User: A binder at this site has to cover greasy side chains on helices and loops while accommodating the charged and polar groups among them, which are costly to strip of water. The target is the 2,3-diphosphoglycerate-dependent phosphoglycerate mutase from Bacillota, and the binder is a helical protein of 63 residues.

Target: MRLYLARHGESEGNVKRLFYGVTDLALTDRGREQARELGEKLAGIHIERCLASPLSRAAETARLALAGRDVPLELCDGLKEQHMGDFENKDYARLLEEFPEQVTGMLEDWSLFPPPGGESYEQVYERTGAVIRSVLERGEDTLIVGHNGALATIFVRLLDMQPKAVNHIWLLHGCYSSIVIGSGMTRLEYFNR

Starting binder: MLLAPLKFIVYLAKRFDKEKFKKLYMNFLKFAGVNMTEEDAKKELKELDKVYDKVIKEDYDNQ

Predicted starting complex, target first:
Amino acid sequence: MRLYLARHGESEGNVKRLFYGVTDLALTDRGREQARELGEKLAGIHIERCLASPLSRAAETARLALAGRDVPLELCDGLKEQHMGDFENKDYARLLEEFPEQVTGMLEDWSLFPPPGGESYEQVYERTGAVIRSVLERGEDTLIVGHNGALATIFVRLLDMQPKAVNHIWLLHGCYSSIVIGSGMTRLEYFNR
Amino acid sequence: MLLAPLKFIVYLAKRFDKEKFKKLYMNFLKFAGVNMTEEDAKKELKELDKVYDKVIKEDYDNQ
Repeated sequence: MRLYLARHGESEGNVKRLFYGVTDLALTDRGREQARELGEKLAGIHIERCLASPLSRAAETARLALAGRDVPLELCDGLKEQHMGDFENKDYARLLEEFPEQVTGMLEDWSLFPPPGGESYEQVYERTGAVIRSVLERGEDTLIVGHNGALATIFVRLLDMQPKAVNHIWLLHGCYSSIVIGSGMTRLEYFNR
Repeated sequence: MLLAPLKFIVYLAKRFDKEKFKKLYMNFLKFAGVNMTEEDAKKELKELDKVYDKVIKEDYDNQ
């Protein structure tokens, strides 16, 4: 089977320079354009179903990318971005001034430094892992649309990476990645195509 | 143009060598959702080199 992974398009949070995870911020006009560009790249690719984060930026990205296709879309809470706790929906410039050690620790290795009152890396890894187990049990060619942090945990799981590898996985808007799974083999096929 | 506040840039520059400083700053831009072309990244790194050197010089001159 093939698993396709895509980050949501640009959101209002990116433009407003906010720390946000589960805060439900919408796509920008550029973000919608990126979702359609993703759809063009996915054209002609066999996709049997799509799972998306229920956060509007991811759900709308999935809908725009699959517009005109007969692909079932399911919203999965397990695919939400990391809960950023006390940092949710806050100006990142101000947070960098007020909490430089916590922000610096997160930038060095998010697998070790969860935001105060937020989710740990292990919590995100476990809930995305539950989604992946269900996807693998069905064995269908699946598109997953989500967020950089949550999707990075899927790469770490499927490719047997160390937890800190999450810091090296940067997903670009309007791109997809693909992993081939089966016959005792797992292979990264494309990354940010 | 620098996207992070000066206090944070100074905080990093005083604690880490130039290579680590630039890595953490670029991780911040990625975390903040800034899409950068290779050209944009090269431009940002050149600016970071200048800023780091300026901060270290000012810190030395203030001793």

How does the binder sit at the outset?

Expert: Its first helix lies against the target's Ala93, Leu96, Glu97 and Pro100, while its second reaches Tyr92, Leu107, Glu108 and Trp170. All structures and outcomes here are computed by comparing predicted interfaces, and none is measured. Each design is judged against the incumbent, the best one so far.

User: The binder's Lys30, in the second helix, rests on the target's Trp170. How would binding shift with K30F?

Expert: It would probably not shift, so the starting design stays. Phe30 touches Trp170 and adds the target's Asn148, but the binder's Asn27 stops packing on Leu107. The gain and loss may cancel.

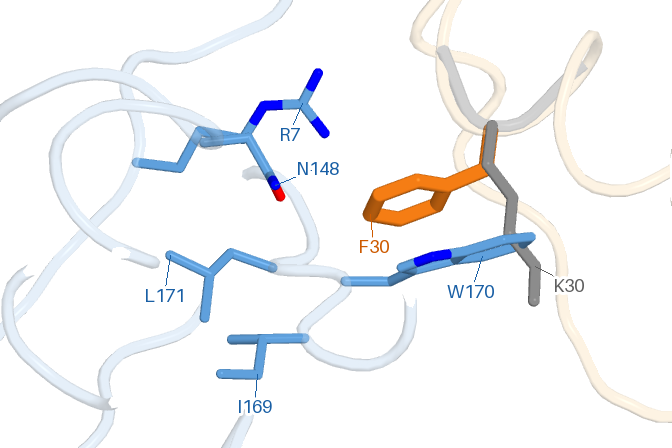
K30F beside the target's Asn148 and Trp170, with the old side chain gray, the new one orange and target residues blue. Only one of the repeated predictions is pictured each time, with dashes for its possible hydrogen bonds; the description keeps to bonds found in a majority of the models.

User: Pro5, in the binder's first helix, sits against the target's Ala93 and Leu96. Evaluate P5K against the incumbent.

Expert: It probably matches the incumbent, which stays. Lys5 only grazes the target's Arg17. Meanwhile the binder's Tyr11 reaches Leu96 and its Lys30 hydrogen-bonds to the backbone of Asn167, perhaps making up for the lost proline contacts.

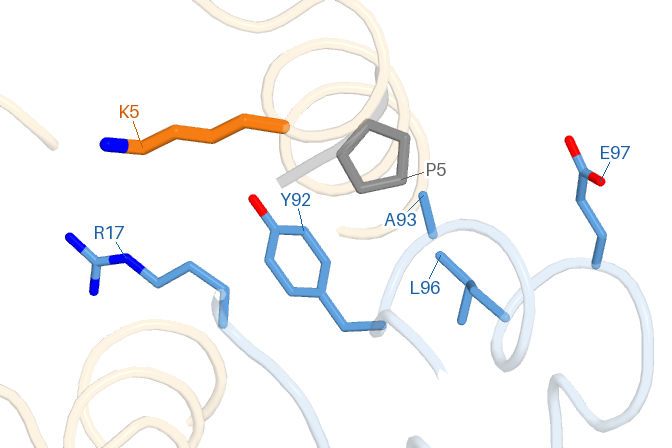
P5K with the target's Arg17, Ala93 and Leu96.

User: The binder's Gly33, late in the second helix, brushes the target's Arg7, Asn14 and His173. Is G33L predicted to be the better binder?

Expert: No, it is predicted to be comparable and is not kept. Leu33 finds no lasting partner. The binder's Val34 gains contact with Glu10 and Asn14, and its Phe31 gains a backbone hydrogen bond to Tyr92 while leaving Met106, apparently an even trade.

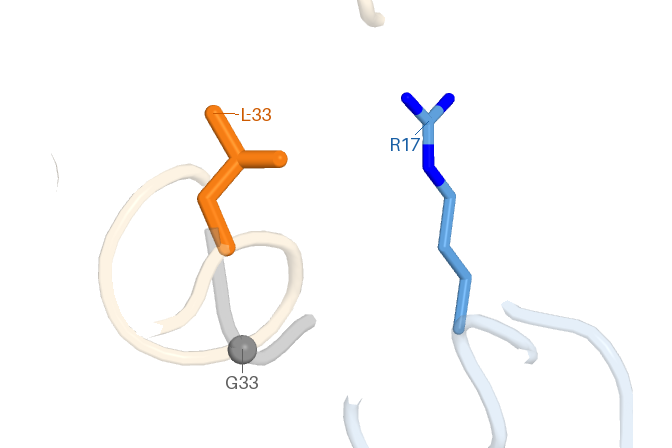
G33L near the target's Arg17, with the old binder laid onto the new pose.

User: Leu3, in the binder's first helix, skims the target's Arg17 and Tyr92. Does L3K compromise recognition?

Expert: No, predicted recognition is about the same, and the incumbent stands. Lys3 only skims Arg17, and the binder's Tyr11 and Lys30 gain the same contacts as with P5K. This position seems too peripheral for the swap to matter.

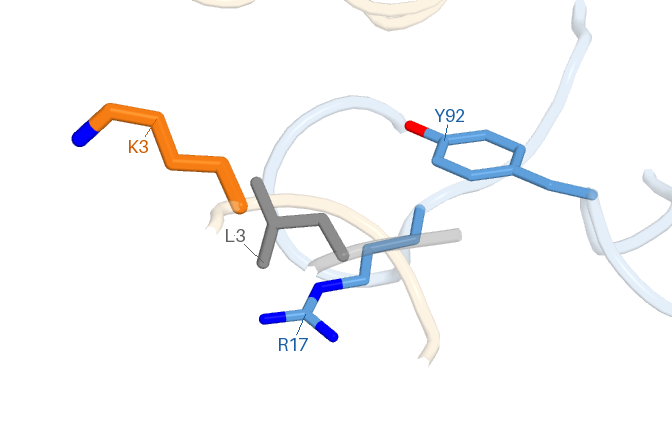
L3K with the target's Arg17 and Tyr92.

User: Met26, in the binder's second helix, has no steady contact with the target. What would M26Q do to binding?

Expert: It would probably strengthen it, and this design becomes the incumbent. Gln26 does not engage the target either, but the binder's Leu12 now packs on Thr104. A polar amide may suit this position better than methionine, though the contacts do not explain the link.

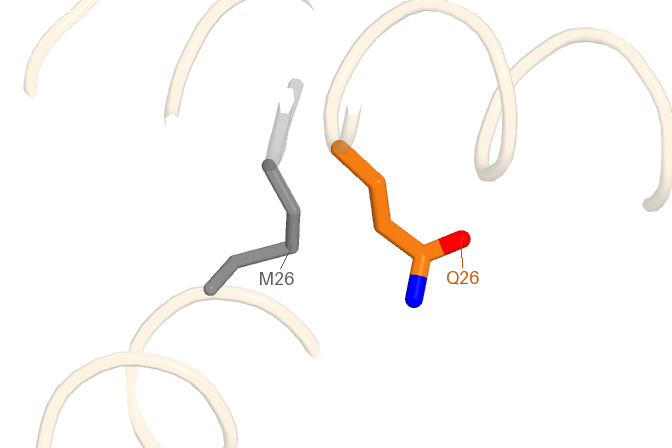
M26Q, with no target residue close enough to be drawn.

User: The binder's Tyr11, in the first helix, lies on the target's Pro100 and Glu101. How does Y11F compare with the new incumbent?

Expert: It probably underperforms, so tyrosine stays. Phe11 keeps Pro100 but loses Glu101. The ring appears sufficient for the proline, while the hydroxyl may help it reach and suit the polar glutamate.

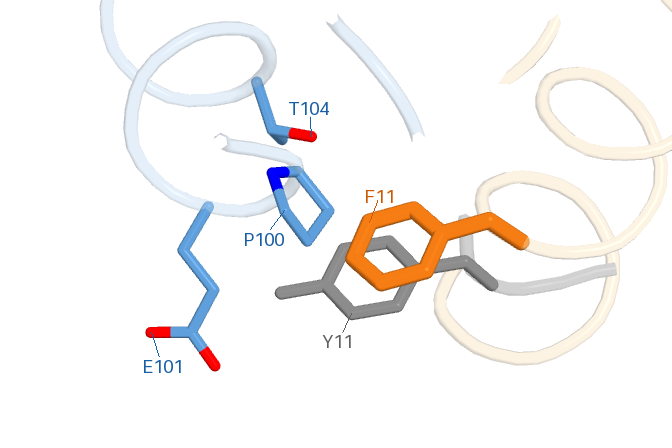
Y11F with the target's Pro100, Glu101 and Thr104.

User: Is Y11R, replacing that same ring on Pro100 and Glu101, predicted to bind better?

Expert: No, it is predicted to be far worse. Arg11 moves to the target's Glu97 and the pose shifts, with the binder's Pro5 leaving Ala93, Leu96 and Glu97. Together, the two mutations suggest that a ring on Pro100 helps seat the helix, and that a positive charge near the glutamates is no substitute.

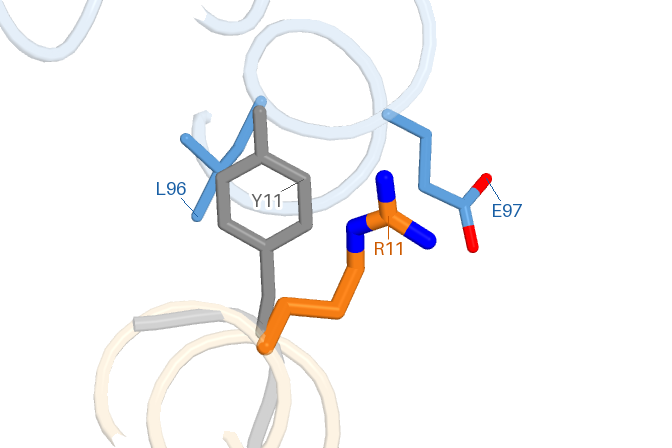
Y11R with the target's Leu96 and Glu97, the old binder laid onto the new pose.

User: Next door, the binder's Leu12 packs on the target's Thr104. Does L12K harm recognition?

Expert: Yes, predicted recognition suffers badly. Lys12 lies against the target's Leu96 in an altered pose, and the binder's Pro5 again loses its partners. A charge is probably hard to accommodate where leucine provides a nonpolar fit, so Leu12 stays.

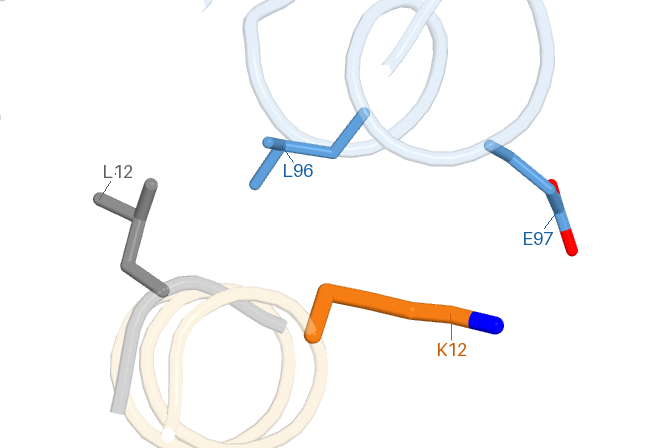
L12K with the target's Leu96 and Glu97, the old binder laid onto the new pose.

User: In the incumbent, the backbone of the binder's Gly33 hydrogen-bonds to the target's Asn14. How would binding respond to G33D?

Expert: It would likely weaken, so glycine stays. Asp33 forms a salt bridge with the target's Arg7 and hydrogen bonds to Asn14 and His173, while the binder's Asn35 loses its packing on His173. Those new bonds may not repay the cost of removing water from a carboxylate.

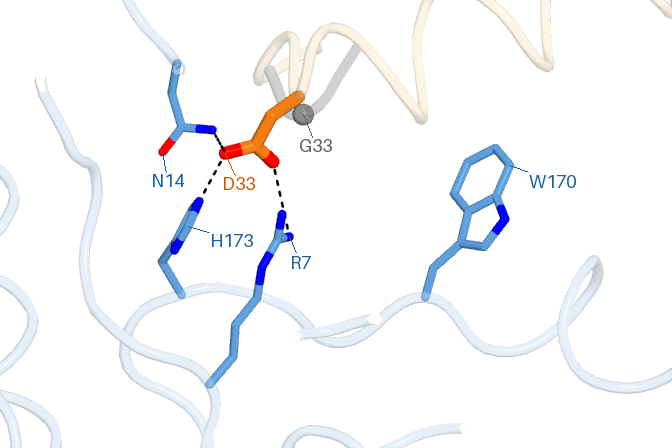
G33D with the target's Arg7, Asn14, Trp170 and His173.

User: The binder's Pro5 now rests on the target's Ala93, Leu96 and Glu97. Evaluate P5L.

Expert: It probably falls far below the incumbent and is dropped. No reliable pose emerges, so there are no contacts to interpret. Lysine is tolerated here in the starting design, so proline is not always required. Leucine's branched bulk may fit poorly, but that is a guess.

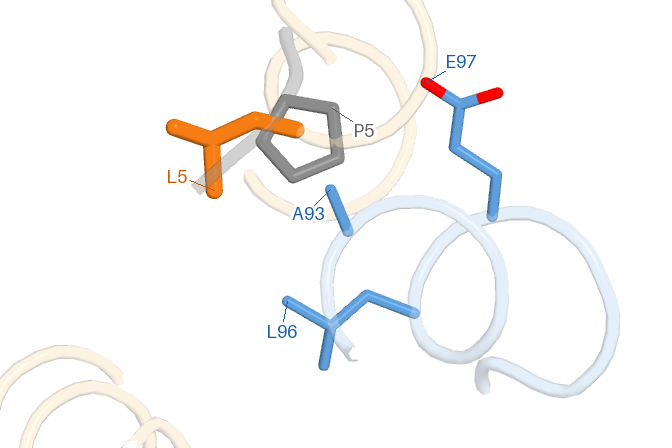
P5L with the target's Ala93, Leu96 and Glu97, the variant laid onto the earlier design's pose.

User: Is G33L predicted to be better on the incumbent carrying Gln26, where the binder's Gly33 bonds to the target's Asn14?

Expert: Yes, it is predicted to be better, and M26Q+G33L becomes the incumbent. The pose shifts and Leu33 packs on the target's Trp170, a natural partner for a nonpolar side chain. The binder's Lys30 leaves Trp170 and joins Asn27 against Asn167, while its Pro5 gains Tyr92. The same mutation misses Trp170 in the starting design, so its value seems to depend on background and pose.

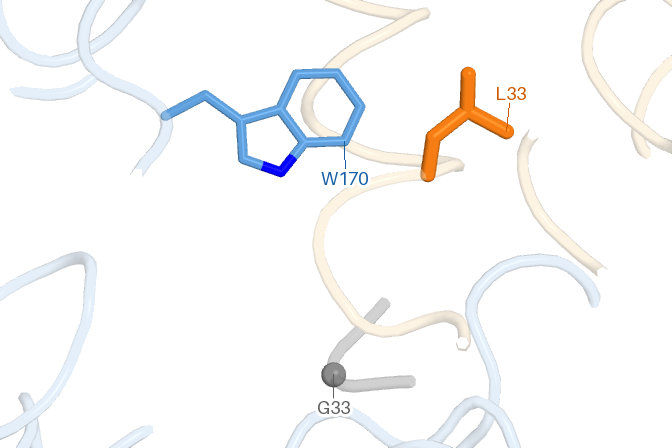
G33L with the target's Trp170, the old binder laid onto the new pose.

User: Lys23, in the binder's second helix, has no regular partner on the target. Does K23E compromise recognition?

Expert: Yes, recognition is predicted to suffer, and Lys23 stays. Glu23 forms a salt bridge with the target's Lys164, but the binder's Lys20 loses its bridge to Glu108 and its Lys30 loses a hydrogen bond to Ile169's backbone. The new pairing seems to cost more than it brings.

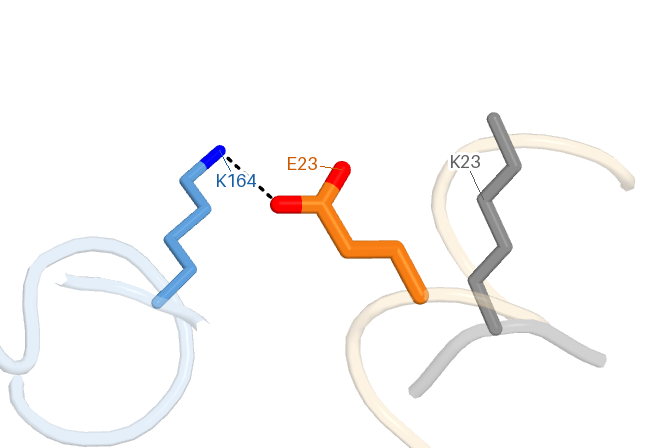
K23E with the target's Lys164.

User: With the binder's Leu33 on the target's Trp170, how would L33Y change binding?

Expert: It would likely weaken it, so leucine stays. Tyr33 still touches Trp170, but the binder's Phe28 loses Tyr92 and its Phe31 loses Leu95. The larger ring may nudge the second helix away from its nonpolar partners.

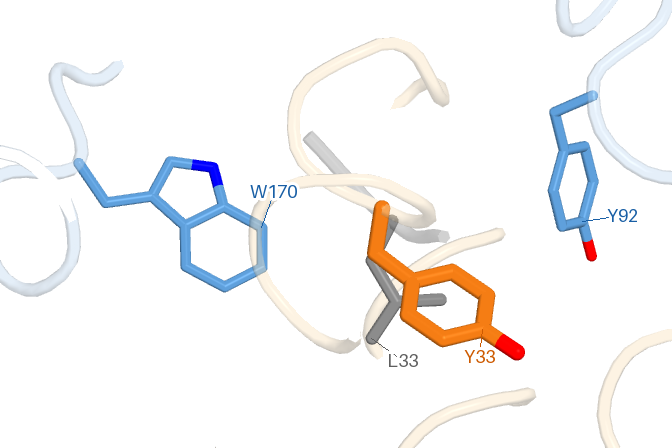
L33Y with the target's Tyr92 and Trp170.

User: Phe16, in the loop after the binder's first helix, covers the target's Thr104. How does F16D measure up?

Expert: It probably does far worse than the incumbent. Asp16 makes no stable contact and the pose changes. The binder's Phe8 leaves Val103 and Leu107, and its Lys20 leaves Glu108. Aspartate cannot replace the ring's packing and may be repelled by Glu108, so Phe16 stays.

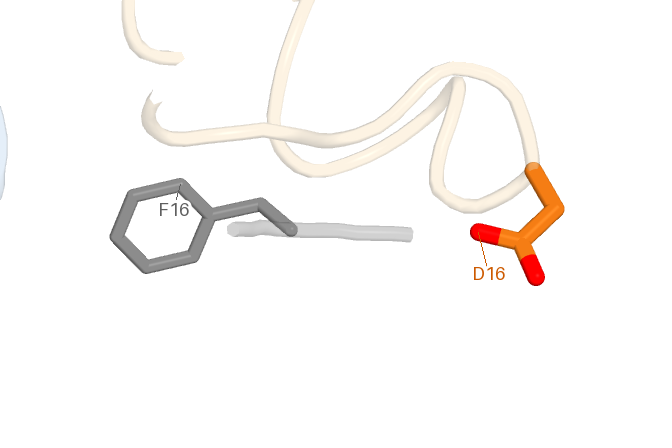
F16D, with the old binder laid onto the new pose and no target residue close enough to be drawn.

User: Val10, in the binder's first helix, makes no sustained contact with the target. Is V10R predicted to be the better binder?

Expert: Yes, it is predicted to be better and joins the incumbent. Arg10 also stays clear of the target, but the binder's Glu44 gains a salt bridge to Arg17, and its Lys30 trades Asn167 for Trp170. The effect looks indirect, possibly because arginine favors a helix more than valine does.

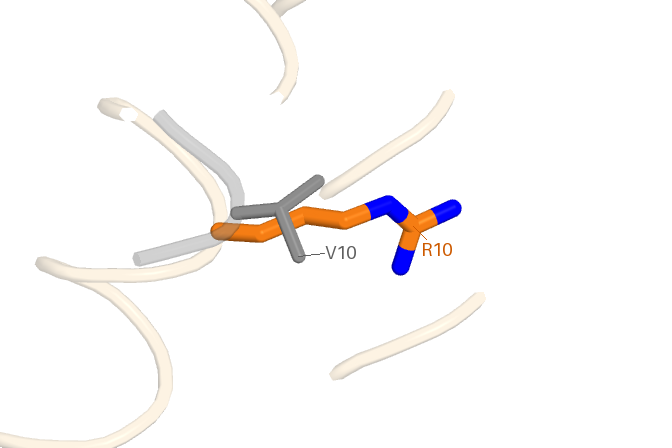
V10R, with no target residue close enough to be drawn.

User: The binder's Lys14, on the same helix, also lacks a steady target partner. Does K14A impair recognition?

Expert: Yes, it is predicted to impair it severely, so lysine stays. Ala14 has no partner either, yet the pose shifts. The binder's Ala4 loses Glu97, its Pro5 loses Tyr92 and its Phe16 loses Glu108. Lysine may support the fold or charge balance, but direct contacts give no explanation.

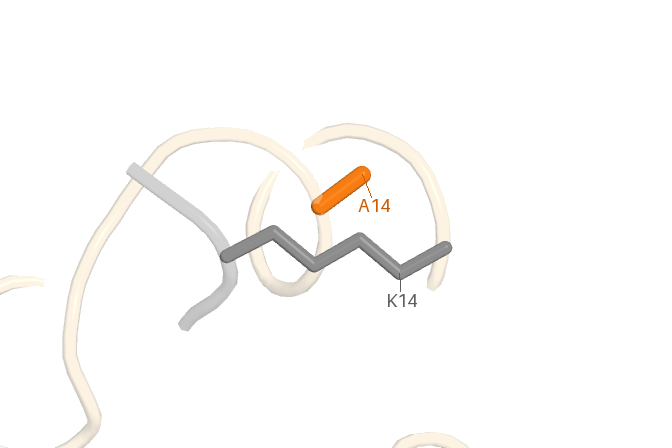
K14A, with no target residue close enough to be drawn.

User: Leu48, in the binder's third helix, only grazes the target's Tyr92. How would binding shift with L48E?

Expert: It would likely weaken greatly, and the mutation is dropped. Glu48 holds no contact, while the binder's Pro5 loses Tyr92, its Asn27 stops packing on Asn167 and its Lys30 loses the bond to Ile169. Leucine may help hold the binder's helices together, a job poorly suited to a charge.

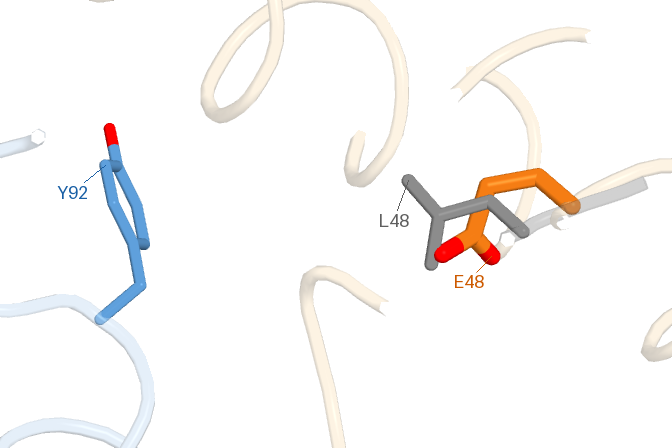
L48E with the target's Tyr92.

User: Which design is best overall?

Expert: It is V10R+M26Q+G33L, predicted to bind far better than the start, with a confidently modelled interface.

Final binder: MLLAPLKFIRYLAKRFDKEKFKKLYQNFLKFALVNMTEEDAKKELKELDKVYDKVIKEDYDNQ

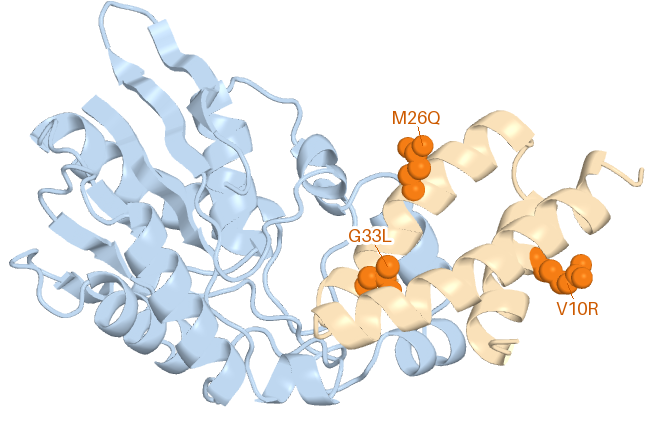
The final complex, with the target pale blue, the binder pale orange and side chains that differ from the start as orange spheres.

User: What does this target want from a binder?

Expert: The predictions favor a nonpolar center, with the binder's Phe8, Leu24, Phe28 and Phe31 covering the patch around the target's Tyr92, Leu96, Val103 and Leu107, though those binder positions are not varied here. Beside it, they favor tyrosine at binder position 11 on Pro100, nonpolar Leu12 and Phe16 on Thr104, and leucine at 33 on Trp170.

Polar contacts border that center. The binder's Lys20 pairs with Glu108, its Asp40 and Glu44 pair with Arg17, and its Asn27 and Lys30 hydrogen-bond to the target's backbone. Away from direct contact, the predictions favor Arg10 and Gln26, along with keeping Lys14 and Leu48.

They disfavor the charges tried at binder positions 11, 12, 16 and 48, leucine at 5, tyrosine at 33, and new salt bridges from 23 or 33 that come at the expense of existing contacts.